Biochemist: The target is the gliding motility lipoprotein GldH from Pedobacter: MEHQANRQANRILAILLVIMLGSCNDNNLADVNMSIPDNSWLYAKSVKTTVEIEDANANYSLSFKIRNTADYRYSNIFVIMRLKGDSLTKSTRYQFQLAKADGQWLGKGSGDLYSNSFPLLKKLRFPKIGKYEIEIEQNMRENPLLGISDIGLTLTKND

The starting design is an antibody Fv: VH: EVQLVESGGVVVQPGGSLRLSCAASGFTFSDYEMSWVRQAPGKGLEWVSLITSSGSNTYYADSVKGRFTISRDNSKNSLYLQMSSLRAEDTALYYCASVGYGMRPGGYYNMDVWGKGTTVTVSS VL: DIQMTQSPSSLSASVGDRVTITCQASQVIYNFLNWYQQKPGKAPKLLIYDATNLQTGVPSRFSGSGSGTDFTFTISSLQPEDIATYYCQQLPATPYTFGPGTKVDIK

Predicted complex (target, then binder):
């Protein structure tokens, strides 16, 4: 159970564990986390990463991570996922639910922050080995989008 | 009065091209995303395409991707569908619709505006 | 792409009957599902948005329920003017696919 608020000792231990796991686990091709200044997510400040695909016969799982504050004004969020490489171009608009109709946040709460991880693609195959860019941009009509403290993405190789 | 009026549907040969138009009135067109939905004779509804309110993003059903292009001109309150490489299975009544929601912050409107449709027939 | 199914494909019922239509998605769509009514020769009309919310001006005999993958549309007391085909549509991910439709007739 993770939350972004860290005591100093817990952060040091968490960093060491992540380094150890990262050294022994080659299934995590990306685990990008970005803090959003002033909880104000601009269209132009998407989360992006470039991944190197070395096994084109494998399946991969792509997920979107988001942390909202209690001040977030909507029950939902639209994002655009863009996946680009020499042999692959894909763009999908996703909509996710962050709160129930009665206003109850669905994310895992810690303080005033609520964390969600949403699957985007579960059995993604890449046509060729090589470099691919993954981008996730907010697609609400509010810009900047207020009440978003963190965004991220993960890409893992399935077994 | 909120209104969408499609035009441009005709009989066309397979492999041909055609541009559909949709004129909007009675609402702030640039605030809404727009969609094309088609219905083949005796069949159900098929979502065809969507364009965001600014026109910056477009999306297509797999059945039309690469052959159809959605566009809009917000200064003319107009939506378009450019169709090429037409096939017999593209024969349908084509609706212009604003059936989105969740795109408007803070006071979301579910605007359900559909035109009456324009008929495209692809026949040899 | 998310596949949508509906059940039944058609039904006949008497005026005053409770009518239930189900819709199933091939993956989780949260509550992002709409229900539409299409009368013969007319454009579709939105009845229910986000699975459960009644569109403005829609009679209260119409309702929707469900979340995740399984959704239900109900007419509590069927009226003659409710003869139509009813469609669900998923909206969490493009392409925004419709279900195949359910035709409702009066006996």
């Amino acid at each position: 159970m993770e939350h972004q608020a860290n005591r100093q000792a817990n952060r040091i231990l968490a960093i060491l564990l992540v380094i150890m796991l990262g050294s022994c686990n080659d299934n995590n091709l990306a685990d990008v986390n970005m803090s959003i200044p002033d909880n104000s997510w601009l269209y132009a400040k998407s989360v992006k990463t470039t991944v190197e695909i070395e096994d084109a016969n494998a399946n991969y799982s792509l997920s979107f991570k988001i942390r909202n504050t209690a001040d977030y004004r909507y029950s939902n969020i639209f994002v655009i996922m863009r996946l680009k490489g020499d042999s692959l171009t894909k763009s999908t608009r996703y909509q996710f639910q962050l709160a129930k109709a009665d206003g109850q946040w669905l994310g895992k709460g810690s303080g005033d922050l609520y964390s969600n991880s949403f699957p985007l693609l579960k059995k993604l195959r890449f046509p060729k080995i090589g470099k691919y860019e993954i981008e996730i941009e907010q697609n609400m009509r509010e810009n900047p989008l207020l009440g978003i403290s963190d965004i991220g993405l993960t890409l893992t190789k399935n077994d | 009065e909120v209104q969408l009026v499609e035009s441009g549907g005709v009989v066309v040969q397979p492999g041909g091209s055609l541009r559909l138009s949709c004129a909007a009135s009675g609402f702030t067109f640039s605030d809404y995303e727009m969609s094309w939905v088609r219905q083949a004779p005796g069949k159900g509804l098929e979502w065809v395409s969507l364009i965001t309110s600014s026109g910056s993003n477009t999306y297509y059903a797999d059945s039309v991707k690469g052959r159809f292009t959605i566009s809009r001109d917000n200064s003319k309150n107009s939506l378009y569908l450019q169709m090429s490489s037409l096939r017999a299975e593209d024969t349908a009544l084509y609706y212009c619709a604003s059936v989105g929601y969740g795109m408007r912050p803070g006071g979301y409107y579910n605007m359900d505006v559909w035109g009456k449709g324009t008929t495209v027939t692809v026949s040899s | 792409d998310i596949q949508m199914t509906q059940s039944p494909s058609s039904l006949s019922a008497s005026v005053g009957d409770r009518v239930t239509i189900t819709c199933q998605a091939s993956q989780v769509i949260y509550n992002f599902l709409n229900w539409y009514q299409q009368k013969p020769g007319k454009a579709p009309k939105l009845l229910i948005y986000d699975a459960t919310n009644l569109q403005t001006g829609v009679p209260s005999r119409f309702s929707g329920s469900g979340s995740g993958t399984d959704f239900t549309f109900t007419i509590s007391s069927l009226q003659p003017e409710d003869i139509a085909t009813y469609y669900c549509q998923q909206l969490p991910a493009t392409p925004y696919t419709f279900g195949p439709g359910t035709k409702v007739d009066i006996k």

How does it sit?

Structural biologist: Mostly against the target's strands. Light CDR3 pairs its backbone with target Arg93 and Gln95, while light Tyr30 and Phe32 pack around target Phe96 and Gln97. Arg93 also receives a salt bridge from heavy Glu33 and a hydrogen bond from light Tyr96, and heavy Asp31 pairs with Arg141 in a target loop. Residues are numbered sequentially along each chain. Every structure here, and every gain, loss or tie, is a computational estimate rather than a measurement.

Biochemist: Is the variant with light L91Y and T94I predicted to outperform the starting design at binding?

Structural biologist: No, it underperforms badly. In CDR3, light Leu91 hydrogen-bonds through its backbone to target Gln95, and light Thr94 bonds to the backbone of target Arg93. The variant has no reliable placement. Bulkier side chains may disturb that pairing, but neither mutation can be singled out, and both are dropped.

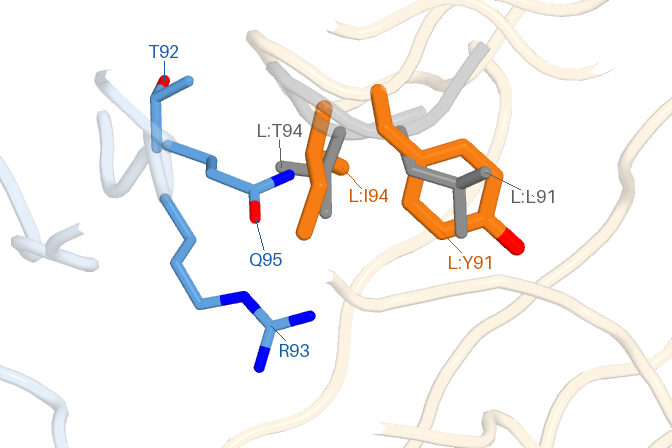
Light L91Y and T94I near target Thr92, Arg93 and Gln95, with old side chains gray, new ones orange and target residues blue. Each close-up shows one of several predicted models, with close polar atoms joined by dashes; the text follows the consensus of the predictions, so the two can differ.

Biochemist: Do heavy S30E and light F32E make the modelled association less stable?

Structural biologist: Yes, less stable, so the starting design stays. Heavy Ser30 in CDR1 only grazes target Arg141, whereas light Phe32 lies against target Asn76, Gln95, Phe96 and Gln97. Replacing that ring with a charge seems the likelier problem, though the variant's position is too uncertain to tell.

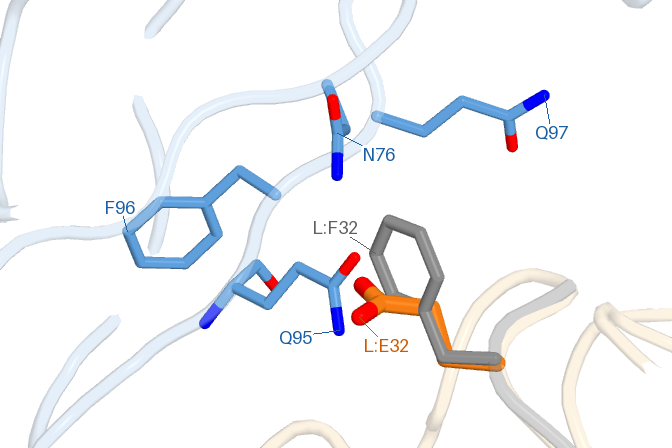
Light F32E, laid onto the earlier pose, beside target Asn76, Gln95, Phe96 and Gln97.

Biochemist: Is the variant with heavy Y59W and G102N expected to hold the target more tightly?

Structural biologist: Seemingly yes, by a wide margin, and it becomes the working design. Heavy Tyr59 in CDR2 rests on target Thr92 and Arg93. Tryptophan keeps Arg93, reaches Ile80 and hydrogen-bonds to Ser91, as suits a broader ring with an NH donor. Heavy Gly102 in CDR3 only brushes target Asn76, and asparagine finds no lasting partner. Heavy Asn57 and Arg104 also gain packing, on target Ile80 and Tyr74 respectively. Tryptophan looks the likelier contributor, but this pair cannot establish that.

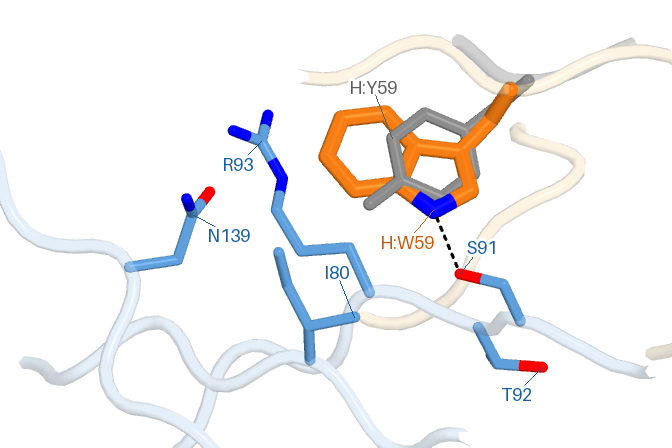
Heavy Y59W with target Ile80, Ser91, Thr92, Arg93 and Asn139.

Biochemist: With heavy R104E and Y109K, is the prediction a stronger binder than the working design, or a weaker one?

Structural biologist: Neither; it binds equivalently and is set aside. In heavy CDR3, position 104 trades packing on target Tyr74 for a salt bridge with target Arg141. Heavy Tyr109 only skims Arg141, and lysine makes no persistent contact, while heavy Met103 gains target Phe78. The gains and losses may simply cancel.

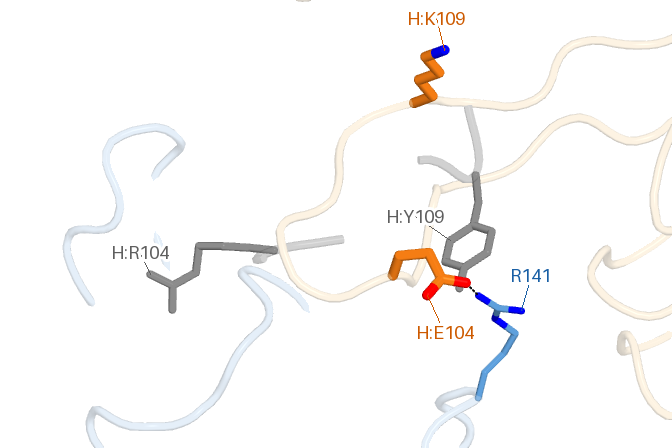
Heavy R104E and Y109K near target Arg141, with the old binder laid onto the new pose.

Biochemist: Does the light F32L and T94S variant outperform the working design in predicted binding?

Structural biologist: No, it underperforms, and we keep neither mutation. Leucine retains target Gln95, Phe96 and Gln97 but loses Asn76, perhaps because it covers less surface than phenylalanine. Serine preserves threonine's bonds to the backbone of target Arg93, although light Tyr96 loses its bond to that arginine. Either mutation could be responsible.

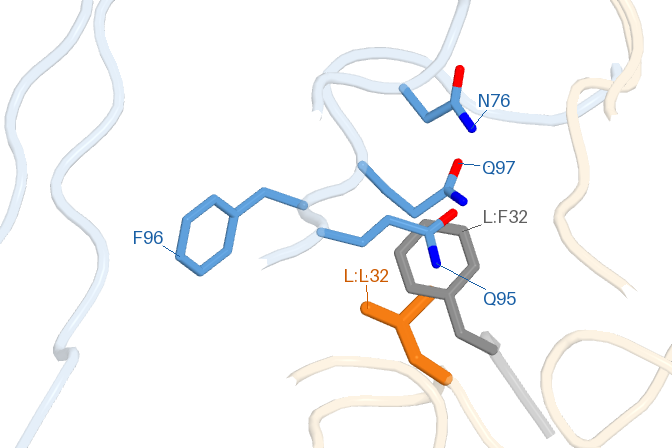
Light F32L against target Asn76, Gln95, Phe96 and Gln97.

Biochemist: Does light Y96F make the computed association less stable?

Structural biologist: Yes, much less stable, so it is discarded. Removing the hydroxyl from this CDR3 tyrosine removes its hydrogen bond to target Arg93, which the remaining ring hardly reaches. Heavy Met103 picks up target Met140, apparently without compensating. I infer that the hydroxyl matters.

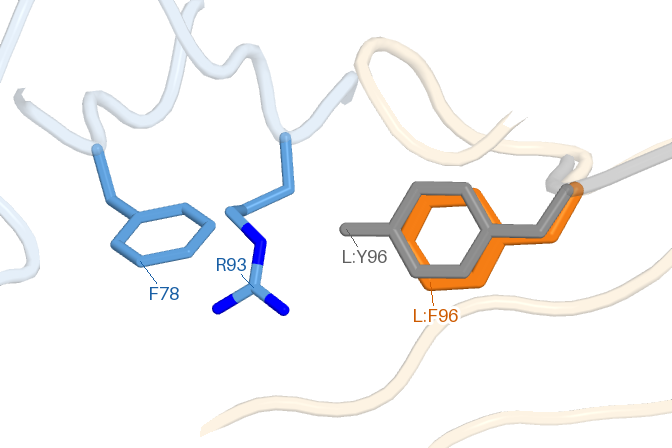
Light Y96F beside target Phe78 and Arg93.

Biochemist: And does light Y96A give a tighter predicted hold?

Structural biologist: Seemingly not; its grip loosens, and tyrosine stays. Alanine has no consistent target contact, so the Arg93 bond is again missing. Light Leu91 also loses its backbone bond to target Gln95, while heavy Met103 again meets target Met140. Both replacements point to the hydroxyl, but the contacts don't explain why alanine costs less than phenylalanine.

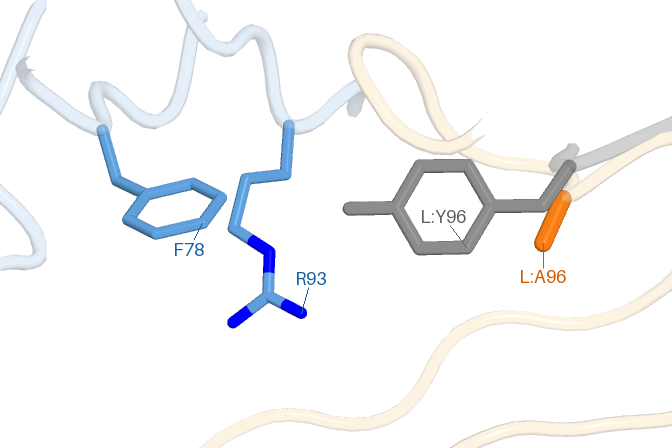
Light Y96A beside target Phe78 and Arg93.

Biochemist: Which better describes heavy Y108I with N110G, a stronger predicted binder or a weaker one?

Structural biologist: A stronger one, and it is our new working design. Neither CDR3 position engages the target consistently, before or after. However, heavy Asn102 now packs against target Phe78 and hydrogen-bonds to Asn76 and the backbone of Asn139, while heavy Arg104 leaves target Tyr74. The pair may let the loop settle differently, glycine permitting backbone angles that most residues resist.

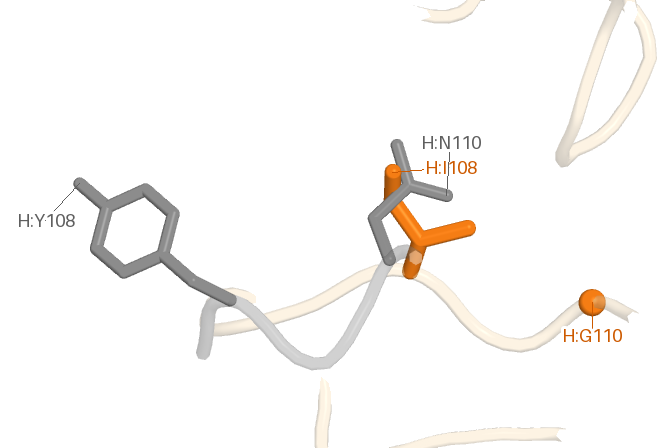
Heavy Y108I and N110G, with the old binder laid onto the new pose and no target residue close enough to draw.

Biochemist: Is the heavy W59Y variant expected to outperform that design?

Structural biologist: No, it falls far short, so tryptophan stays. Tyrosine still packs on target Arg93 but gives up Ile80 and the Ser91 hydrogen bond. Light Tyr96 loses its Arg93 bond too, while heavy Asn57 gains one to target Asn139. This reversal isolates position 59 and supports tryptophan's part in the earlier gain, probably through its reach and ring NH.

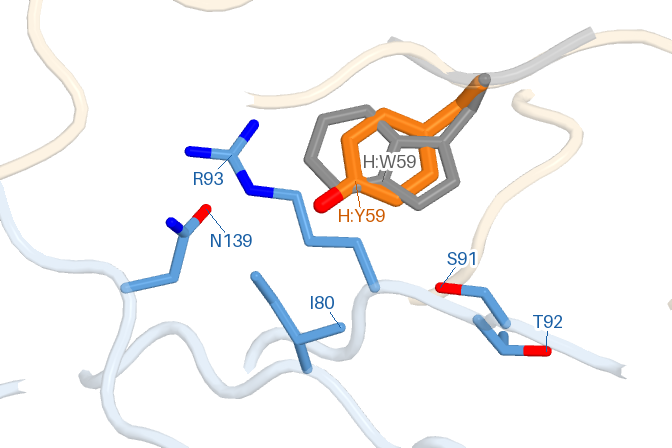
Heavy W59Y with target Ile80, Ser91, Thr92, Arg93 and Asn139.

Biochemist: Do heavy Y101I and R104Q destabilize the modelled association?

Structural biologist: No, stability is about the same, and the working design stands. Heavy Tyr101 in CDR3 packs on target Arg141, which isoleucine scarcely reaches. Heavy Arg104 by now hydrogen-bonds to target Ser75, Asn76 and Gln95, whereas glutamine merely brushes Tyr74. Heavy Asn102 and Met103 shed contacts as well. Those losses leave the tie unexplained.

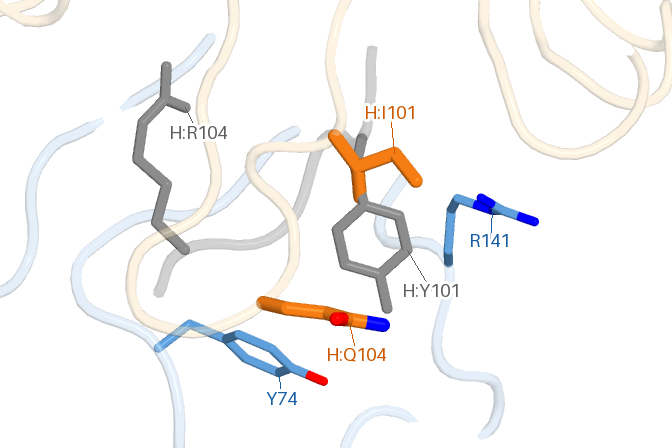
Heavy Y101I and R104Q near target Tyr74 and Arg141, with the old binder laid onto the new pose.

Biochemist: Is the light P92Q variant predicted to hold on more tightly?

Structural biologist: Seemingly yes, and it becomes the working design. Light Pro92 in CDR3 packs on target Gln95 and pairs with it backbone to backbone. Glutamine keeps the pairing and replaces the packing with another hydrogen bond to Gln95's backbone. Its amide can donate where proline's ring cannot, which plausibly suits an exposed strand edge.

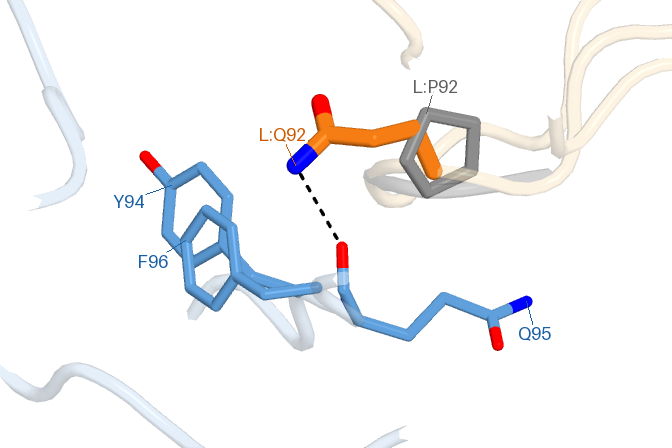
Light P92Q alongside target Tyr94, Gln95 and Phe96.

Biochemist: Do heavy E33R and W59Y together give a stronger or a weaker computed binder?

Structural biologist: A far weaker one, which is discarded. Heavy Glu33 in CDR1 forms the salt bridge with target Arg93, and heavy Trp59 contacts target Ile80, Ser91 and Arg93. The variant cannot be placed with confidence. Arginine facing arginine could repel, but W59Y is already very costly alone, so E33R's share is unknown.

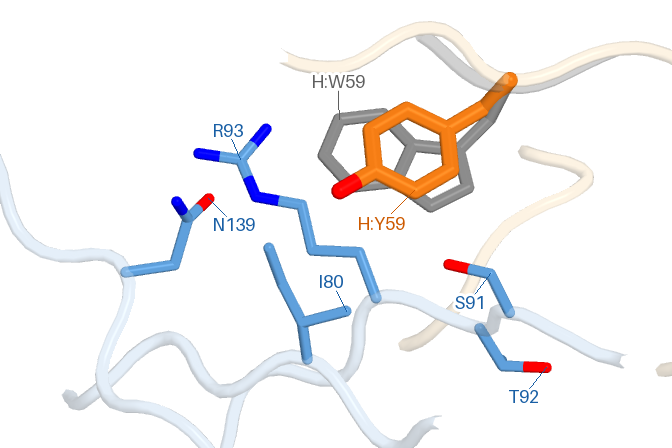
Heavy W59Y, laid onto the earlier pose, with target Ile80, Ser91, Thr92, Arg93 and Asn139.

Biochemist: Does the light L91I variant outperform the working design in the binding predictions?

Structural biologist: No, they perform alike, and leucine stays. Both residues hydrogen-bond to target Gln95 through their backbone, which a similarly sized aliphatic side chain presumably leaves undisturbed.

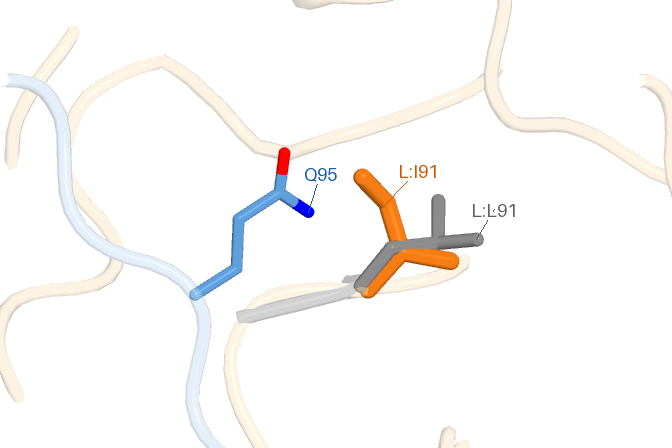
Light L91I beside target Gln95.

Biochemist: Do heavy Y101R and Y109A make the predicted association less stable?

Structural biologist: No, it is about as stable, and neither is carried forward. At heavy 101, packing on target Arg141 gives way to glancing contact with Phe78 and Arg141. Heavy Tyr109 at this stage packs on target Phe78 and hydrogen-bonds to Arg93, and alanine does neither. The contacts don't reveal why this costs so little.

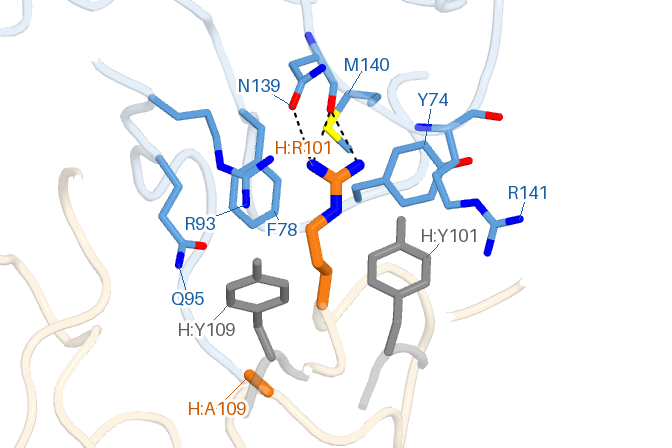
Heavy Y101R and Y109A among target Tyr74, Phe78, Arg93, Gln95, Asn139, Met140 and Arg141.

Biochemist: Which design comes out best overall?

Structural biologist: The one carrying heavy Y59W, G102N, Y108I and N110G with light P92Q. Its interface is modelled confidently, and its predicted binding is far better than the starting design's: VH: EVQLVESGGVVVQPGGSLRLSCAASGFTFSDYEMSWVRQAPGKGLEWVSLITSSGSNTWYADSVKGRFTISRDNSKNSLYLQMSSLRAEDTALYYCASVGYNMRPGGIYGMDVWGKGTTVTVSS VL: DIQMTQSPSSLSASVGDRVTITCQASQVIYNFLNWYQQKPGKAPKLLIYDATNLQTGVPSRFSGSGSGTDFTFTISSLQPEDIATYYCQQLQATPYTFGPGTKVDIK

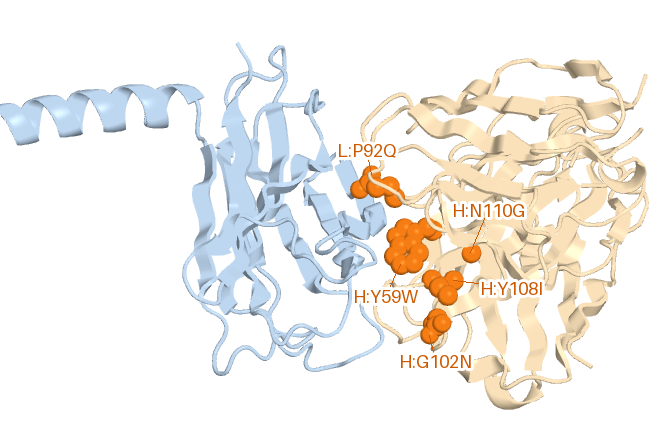
The final complex, with the target pale blue, the binder pale orange and side chains that differ from the start as orange spheres.

Biochemist: So what does this target want from a binder?

Structural biologist: The predictions favor light CDR3 pairing with the target strand from Arg93 to Gln95, with glutamine at light 92, leucine or isoleucine at 91, and threonine retained at 94. They favor tryptophan at heavy 59, spanning target Ile80, Ser91 and Arg93, and tyrosine at light 96, although its Arg93 bond is not evident in the final model. Glutamate at heavy 33 and phenylalanine at light 32 look worth keeping, though each changes only alongside another mutation. Heavy Ile108 and Gly110 help as a pair, probably indirectly, while heavy 101, 104 and 109 tolerate the replacements tried.

The predictions argue against shrinking heavy Trp59 or removing light Tyr96's hydroxyl and, more tentatively, against crowding light 91 and 94, putting a smaller or charged residue at light 32, or facing target Arg93 with a positive charge.